The target is a DUF3785 domain-containing protein from Eubacteriales.

Target sequence: MNYTFIHENKEYVLSNDNCEGLFFEDENEITGLSFDIILEALNNSNDVNFSNEYYVGKCQCGEQEKINKSYRYLEYHFYIYTKNNTYVINTISKEYENTSFNKLFNLGKVDDSYIINVTVCPICGLYAIEVSQCTV

Starting minibinder sequence: MKKIIVTLRPYDEDPDLYRMTVRNSKGKVVFKSYIDKDEADEETIRAVLAGFLDNYGLKLDEFEVEIEYNYDFDELER

Here is the predicted structure of the unmutated complex.
């Protein structure tokens, strides 16, 4: 499955071929979460909008120029909620409309929240997905 | 008391906007948004934060809020 978007008149394709990986903070893999589920969520959403973000890590392509001690990437993030370390719902799905983590938690349907961060090199199109716990 | 850190920087793609980045006390990004430069006062920023925290049943007055405007972009760990 591929996800395609346009940013500043350039087309980006997120596919299995250009994925650097799906990375879990602290190696804490979430049961039932996969690369395909994340791309499907992006494809089924009406409001995915990648924007510029700046990170210290240089893309392996080596072609990026440093801007104020960092490198420019295209970034989009959304949230998933889990129950007993198992994927339940994502925040860009229609099932999530008119609800919240707190409402689902009080119903016993979820117990944790994670940020899904998708980062794309604007030069070569390599991308990575990082999953980290959302703790406010 | 836990801290919440808000950083506002000019947004490259729209000169009328700040990119608003919200971090927890460990420095981890937990929320990002945009805010109109003309409306980027503390009251408006706090209202946006309160809306985000409400998703988790949390109240803004439980946090020490630090707001940094036009902050030169420190390197962020990916």
């Amino acid at each position: 499955m591929n996800y395609t978007f346009i940013h500043e008149n350039k087309e980006y394709v997120l596919s299995n071929d250009n994925c650097e990986g799906l990375f879990f903070e602290d190696e804490n893999e979430i049961t039932g979460l996969s690369f395909d589920i994340i791309l499907e969520a992006l494809n089924n959403s009406n409001d995915v909008n990648f924007s510029n973000e700046y990170y210290v890590g240089k893309c392996q392509c080596g072609e990026q120029e440093k801007i104020n001690k960092s490198y420019r990437y295209l970034e989009y993030h959304f949230y998933i909620y889990t129950k007993n370390n198992t994927y339940v719902i994502n925040t860009i799905s229609k099932e999530y409309e008119n609800t919240s983590f707190n409402k689902l938690f009080n119903l016993g349907k979820v117990d944790d929240s994670y940020i899904i961060n998708v980062t794309v090199c604007p030069i070569c199109g390599l991308y990575a997905i990082e999953v980290s716990q959302c703790t406010v | 008391m836990k801290k919440i850190i808000v950083t506002l920087r000019p947004y490259d793609e729209d000169p009328d906007l700040y990119r608003m980045t919200v971090r927890n006390s460990k420095g981890k990004v937990v929320f990002k948004s945009y805010i109109d430069k003309d409306e980027a006062d503390e009251e408006t920023i706090r209202a946006v934060l309160a809306g985000f925290l409400d998703n988790y049943g949390l109240k803004l007055d439980e946090f020490e809020v630090e707001i940094e405007y036009n902050y030169d972009f420190d390197e962020l760990e990916r």

All structures and effects on binding here are computational predictions, not measurements.

Problem: Binder N55, in the first helix, makes backbone hydrogen bonds with target F101 and N102. Is N55D neutral for binding?

Solution: No, it is predicted to be highly beneficial and is carried forward. D55 keeps the backbone bonds, hydrogen-bonds to target Y81 and Y96, and rests against S100. Elsewhere, binder D12 and F73 gain contacts with target N52 and N68, respectively. The benefit may reflect better overall seating more than any particular aspartate bond.

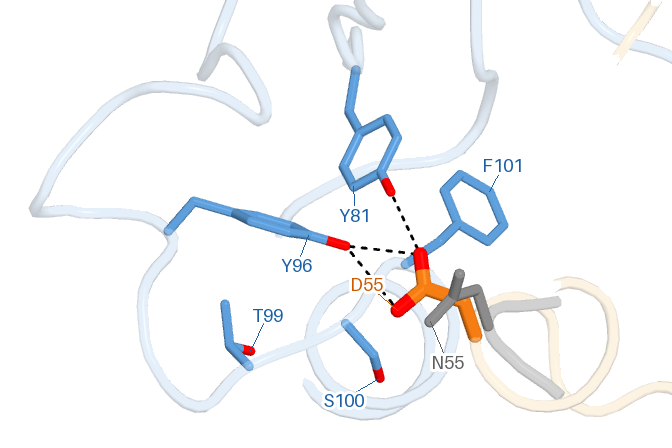
N55D is shown with the old side chain in gray, the new in orange, and target residues including Y81, Y96 and S100 in blue. Each close-up shows one of several predicted models, with close polar atoms joined by dashes; the text follows the consensus of the predictions, so the two can differ.

Problem: Binder Y34, in the third strand, hydrogen-bonds to target S51. Does Y34F compromise recognition?

Solution: No, predicted recognition improves, and Y34F joins N55D in the best design so far. F34 packs against target S51, while binder Y11 and D12 gain contacts with target N52. The site may suit a plain ring better than a hydroxyl that must shed water to bind.

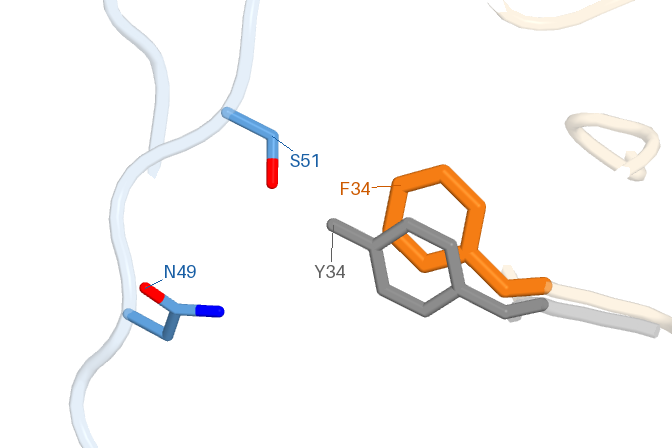
Y34F is shown with target N49 and S51.

Problem: Binder E77, in the C-terminal loop, only grazes target Y55, V56 and E130. Does E77P improve complementarity?

Solution: No, predicted binding worsens sharply, so E77 stays. Proline finds no lasting contact, and packing is lost at binder I4, D12 and F73. Its ring restricts the backbone and may misalign the tail.

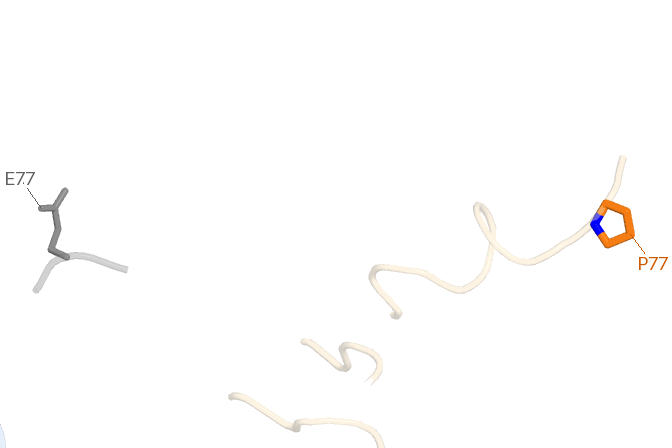
E77P is shown with the old binder overlaid on the new pose and no target residue close enough to draw.

Problem: Binder F63, in a loop, lies against target V136. Is F63Y a neutral change?

Solution: Yes, predicted binding is about the same, and F63 is kept. Tyrosine still meets target V136, which gains binder V30 as a neighbor but loses I4 and F52. The shared aromatic ring probably does the same job.

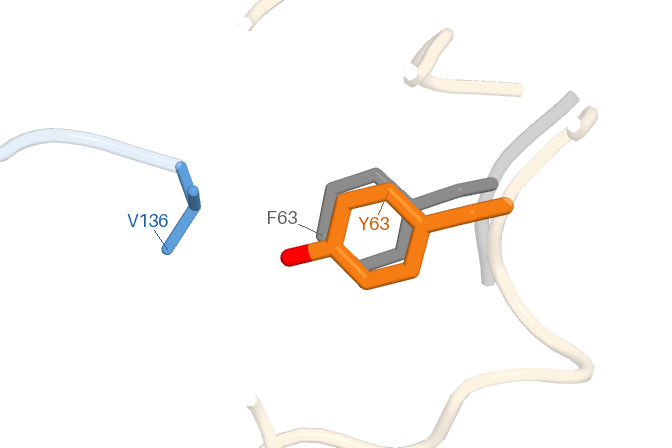
F63Y is shown with target V136.

Problem: Binder L76, in the tail, packs against target E53 and Y55 and makes a backbone hydrogen bond with V56. Does L76V compromise recognition?

Solution: Yes, predicted recognition suffers badly, and L76 stays. The variant cannot be placed reliably on the target. Valine, shorter and branched nearer the backbone, may fail to reach leucine's partners.

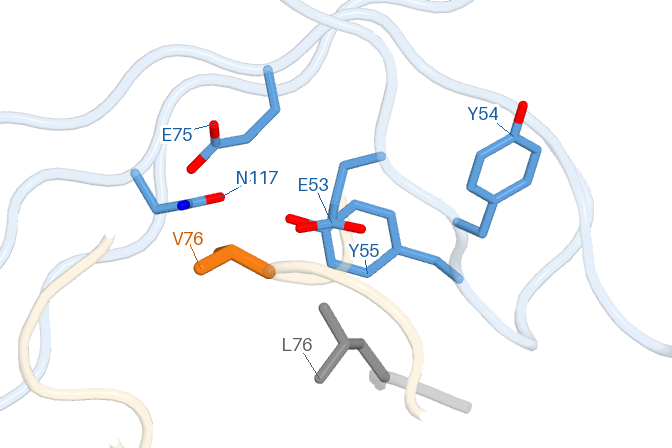
L76V is overlaid on the earlier pose beside target E53, Y54 and Y55.

Problem: Binder E77 lies at the fringe of target Y55, V56 and E130. Does E77D improve the fit?

Solution: No, modelled binding is far worse, and the substitution is dropped. Aspartate holds no consistent contact. Since it fails as proline does, charge alone is not enough. Glutamate's length or backbone preferences may matter, but its sparse contacts do not explain the loss.

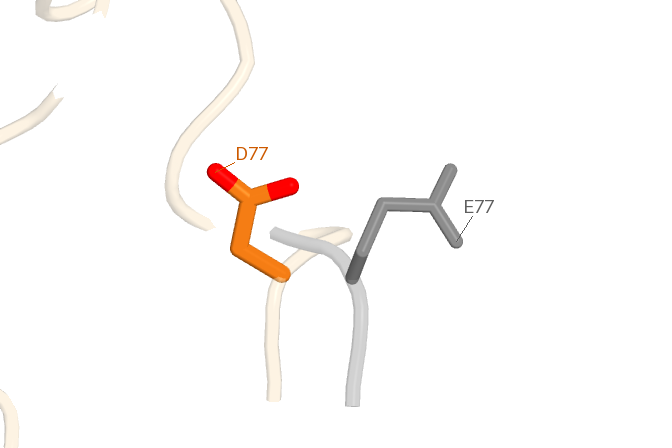
E77D is shown with the old binder overlaid on the new pose and no target residue within drawing range.

Problem: Binder L53, in the first helix, just brushes target V136. Is L53M neutral for binding?

Solution: No, it is predicted to be very detrimental and is discarded. No dependable binding arrangement emerges. So faint a contact explains little; leucine may instead support the binder's own fold.

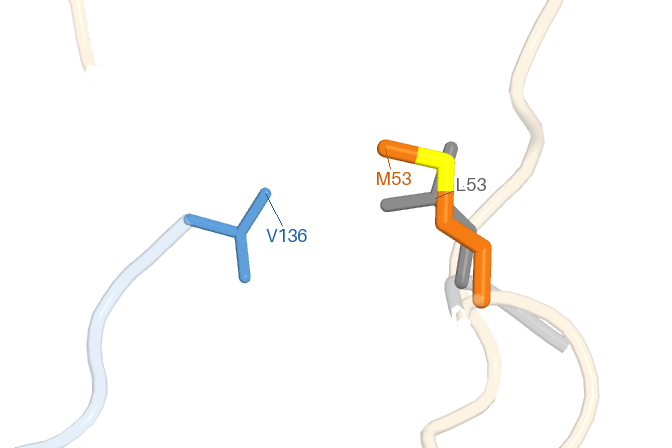
L53M is overlaid on the earlier pose beside target V136.

Problem: Binder Y56, in the first helix, packs against target F101 and S113 and hydrogen-bonds to S113. Does Y56Q compromise recognition?

Solution: Yes, predicted recognition falls steeply, so Y56 remains. The variant's position on the target is uncertain. Glutamine can form hydrogen bonds but probably cannot replace the ring's broad contact with target F101.

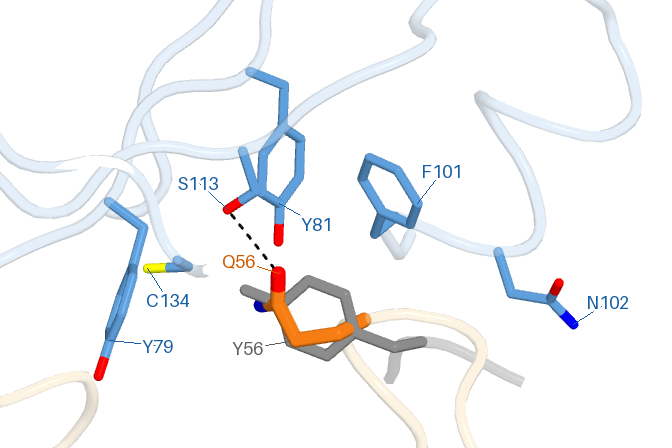
Y56Q is shown with target Y79, F101 and S113.

Problem: Binder R78, the C-terminal residue, forms a salt bridge with target E20, packs against Y55, Y73 and T119, and hydrogen-bonds to T119. Does R78K improve complementarity?

Solution: No, computed binding is much worse, and R78 is retained. Lysine makes no persistent contact, and the binder shifts. Positive charge seems insufficient without arginine's flat guanidinium group, which can lie against rings while donating hydrogen bonds.

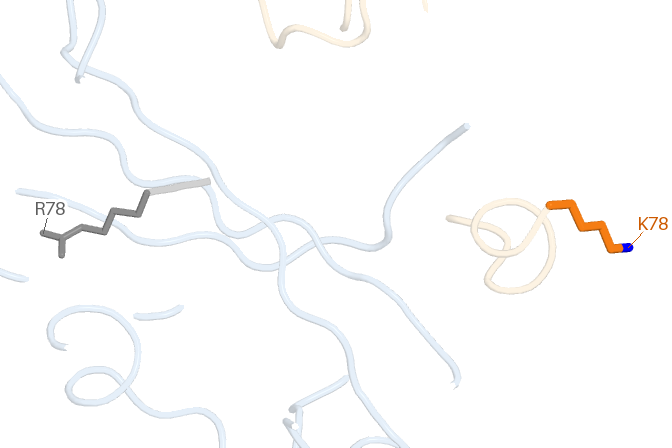
R78K is shown with the old binder overlaid on the new pose and no target residue near enough to draw.

Problem: In the best design so far, binder D55 retains only its backbone hydrogen bonds with target F101 and N102. Is D55R a neutral change?

Solution: Yes, it is predicted to be roughly neutral, and D55 stays. Arginine keeps those bonds, though binder I4 loses contact with target V136. Tolerance of the reversed charge suggests that this helix position binds through its backbone, leaving asparagine's poorer showing unexplained.

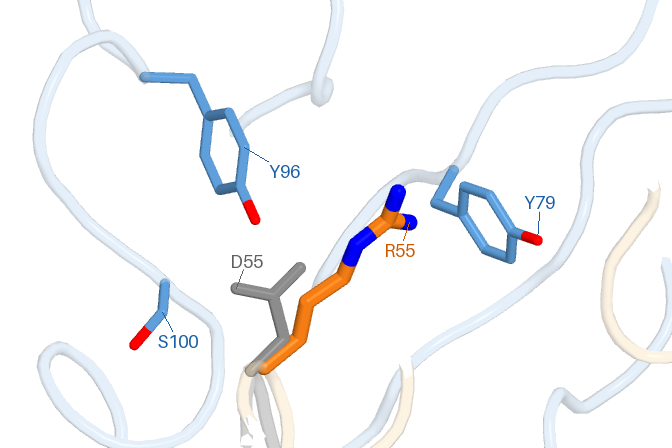
D55R is shown with target Y79, Y96 and S100.

Problem: Binder Y56 sets its ring against target F101 and S113, with a hydrogen bond to the latter. Does Y56W compromise recognition?

Solution: Yes, predicted recognition is severely compromised, and tyrosine is kept. Tryptophan touches target Y79 and S113 but loses the F101 packing and the hydrogen bond. Binder Y11 also stops packing against target N52. Together with Y56Q, this suggests that the site needs tyrosine's particular combination of shape and polarity.

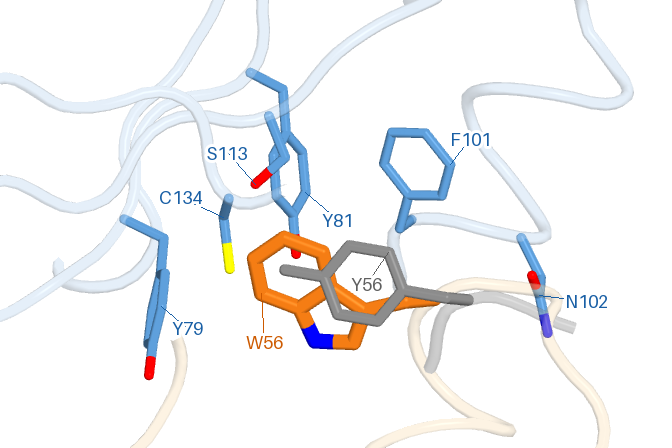
Y56W is shown with target Y79, F101 and S113.

Problem: Binder F31, in the third strand, has only glancing contact with target Y79. Does F31V improve complementarity?

Solution: No, predicted binding worsens greatly, so F31 stays. The modelled complex is too uncertain for contacts to explain why. The large ring may brace the strand, whose neighboring V30 and K32 engage the target.

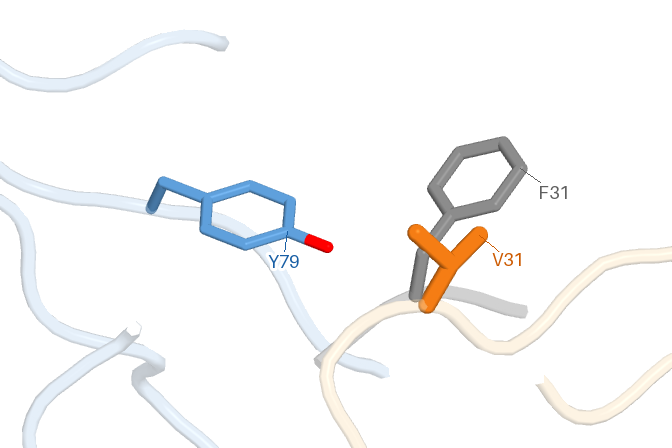
F31V is overlaid on the earlier pose beside target Y79.

Problem: Binder I4, in the first strand, rests against target V136. Is I4F neutral for binding?

Solution: No, it is computed to be strongly detrimental and is dropped. F4 still reaches target V136, but the binder moves, with its F63 leaving V136 and its D12 leaving target N52. The larger ring probably crowds this hydrophobic cluster.

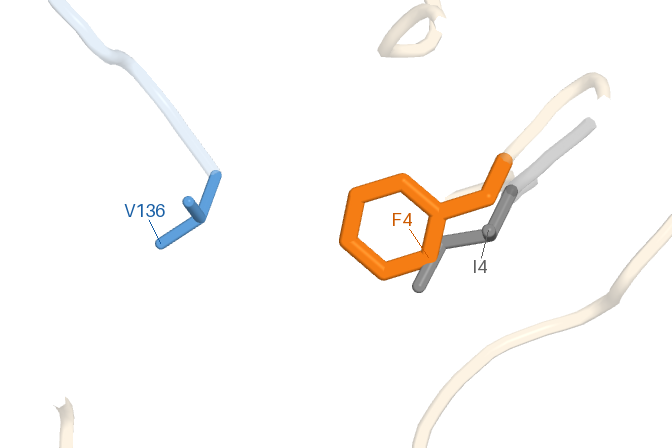
I4F is shown with target V136.

Problem: Binder R9, in the first strand, forms a salt bridge with target E53. Does R9E compromise recognition?

Solution: Yes, predicted recognition is far poorer, and R9 remains. No trustworthy placement is found. Glutamate likely turns an attraction to target E53 into repulsion.

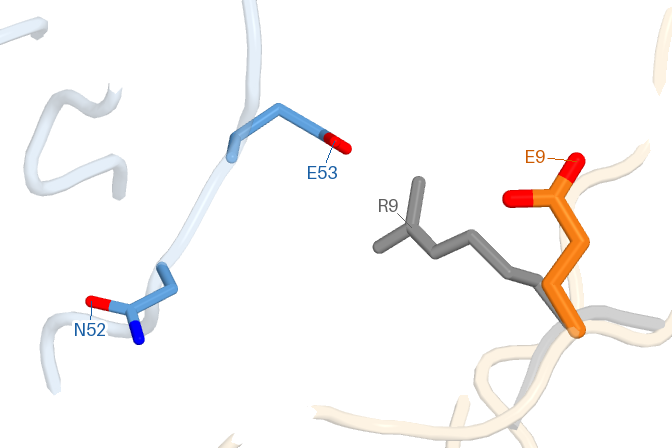
R9E is overlaid on the earlier pose beside target N52 and E53.

Problem: Binder D12, in a loop, packs against and hydrogen-bonds to target N52 and Y54. Does D12E improve the fit?

Solution: No, predicted binding is essentially unchanged, so D12 stays. E12 holds only target Y54, while binder E13 trades a hydrogen bond to target H7 for one to N52. That exchange may offset the loss.

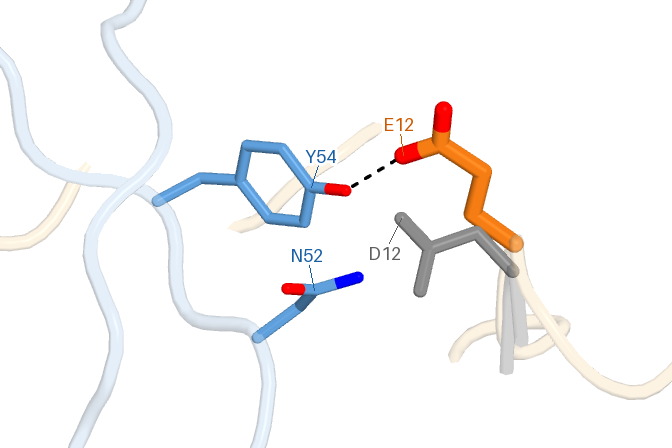
D12E is shown with target N52 and Y54.

Problem: Binder Y11, in the same loop, lies against target N52 and hydrogen-bonds to its backbone. Is Y11K a neutral change?

Solution: Yes, it is predicted to be about neutral and is not adopted. Lysine only skims target N49 and S51. Binder E13 may compensate, as it now bonds to the target's N52 backbone, packs against H7 and S51, and no longer sits near the like-charged E8.

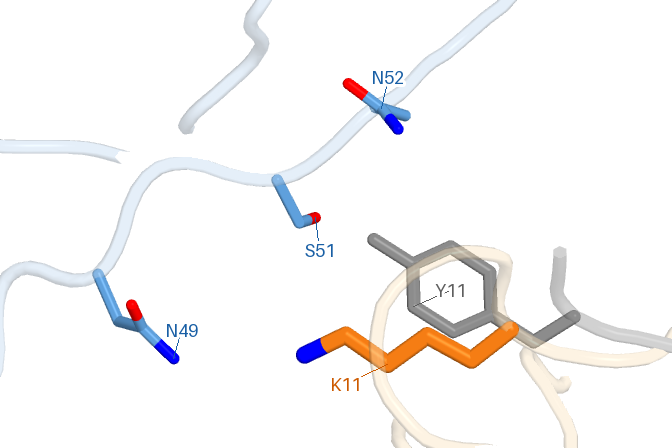
Y11K is shown with target N49, S51 and N52.

The best design across these steps carries N55D and Y34F and is predicted to bind far better than the start, with a confidently modelled interface.

Final sequence: MKKIIVTLRPYDEDPDLYRMTVRNSKGKVVFKSFIDKDEADEETIRAVLAGFLDDYGLKLDEFEVEIEYNYDFDELER

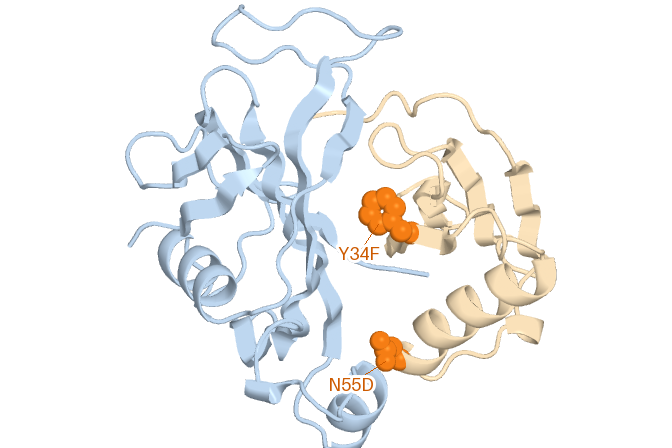
The final complex shows the target in pale blue and the binder in pale orange, with binder D55 and F34 as orange spheres.

The predictions favor a binder with tyrosine at 56 against target F101 and S113, a positive side chain at 9 facing target E53, and a tail of L76, E77 and R78, whose arginine reaches target E20, Y55, Y73 and T119. They prefer phenylalanine to tyrosine at binder 34, and aspartate to asparagine at binder 55, where arginine does about as well. Target V136 sits among hydrophobic binder residues I4, F52, L58 and F63, a cluster that accepts tyrosine at 63 but not phenylalanine at 4. The binder loop at 11 and 12 has some latitude.

The predictions disfavor an acid opposite target E53, shorter or more rigid residues in the binder's tail, and glutamine or tryptophan in place of its Y56. They also favor keeping binder F31 and L53, little as these touch the target.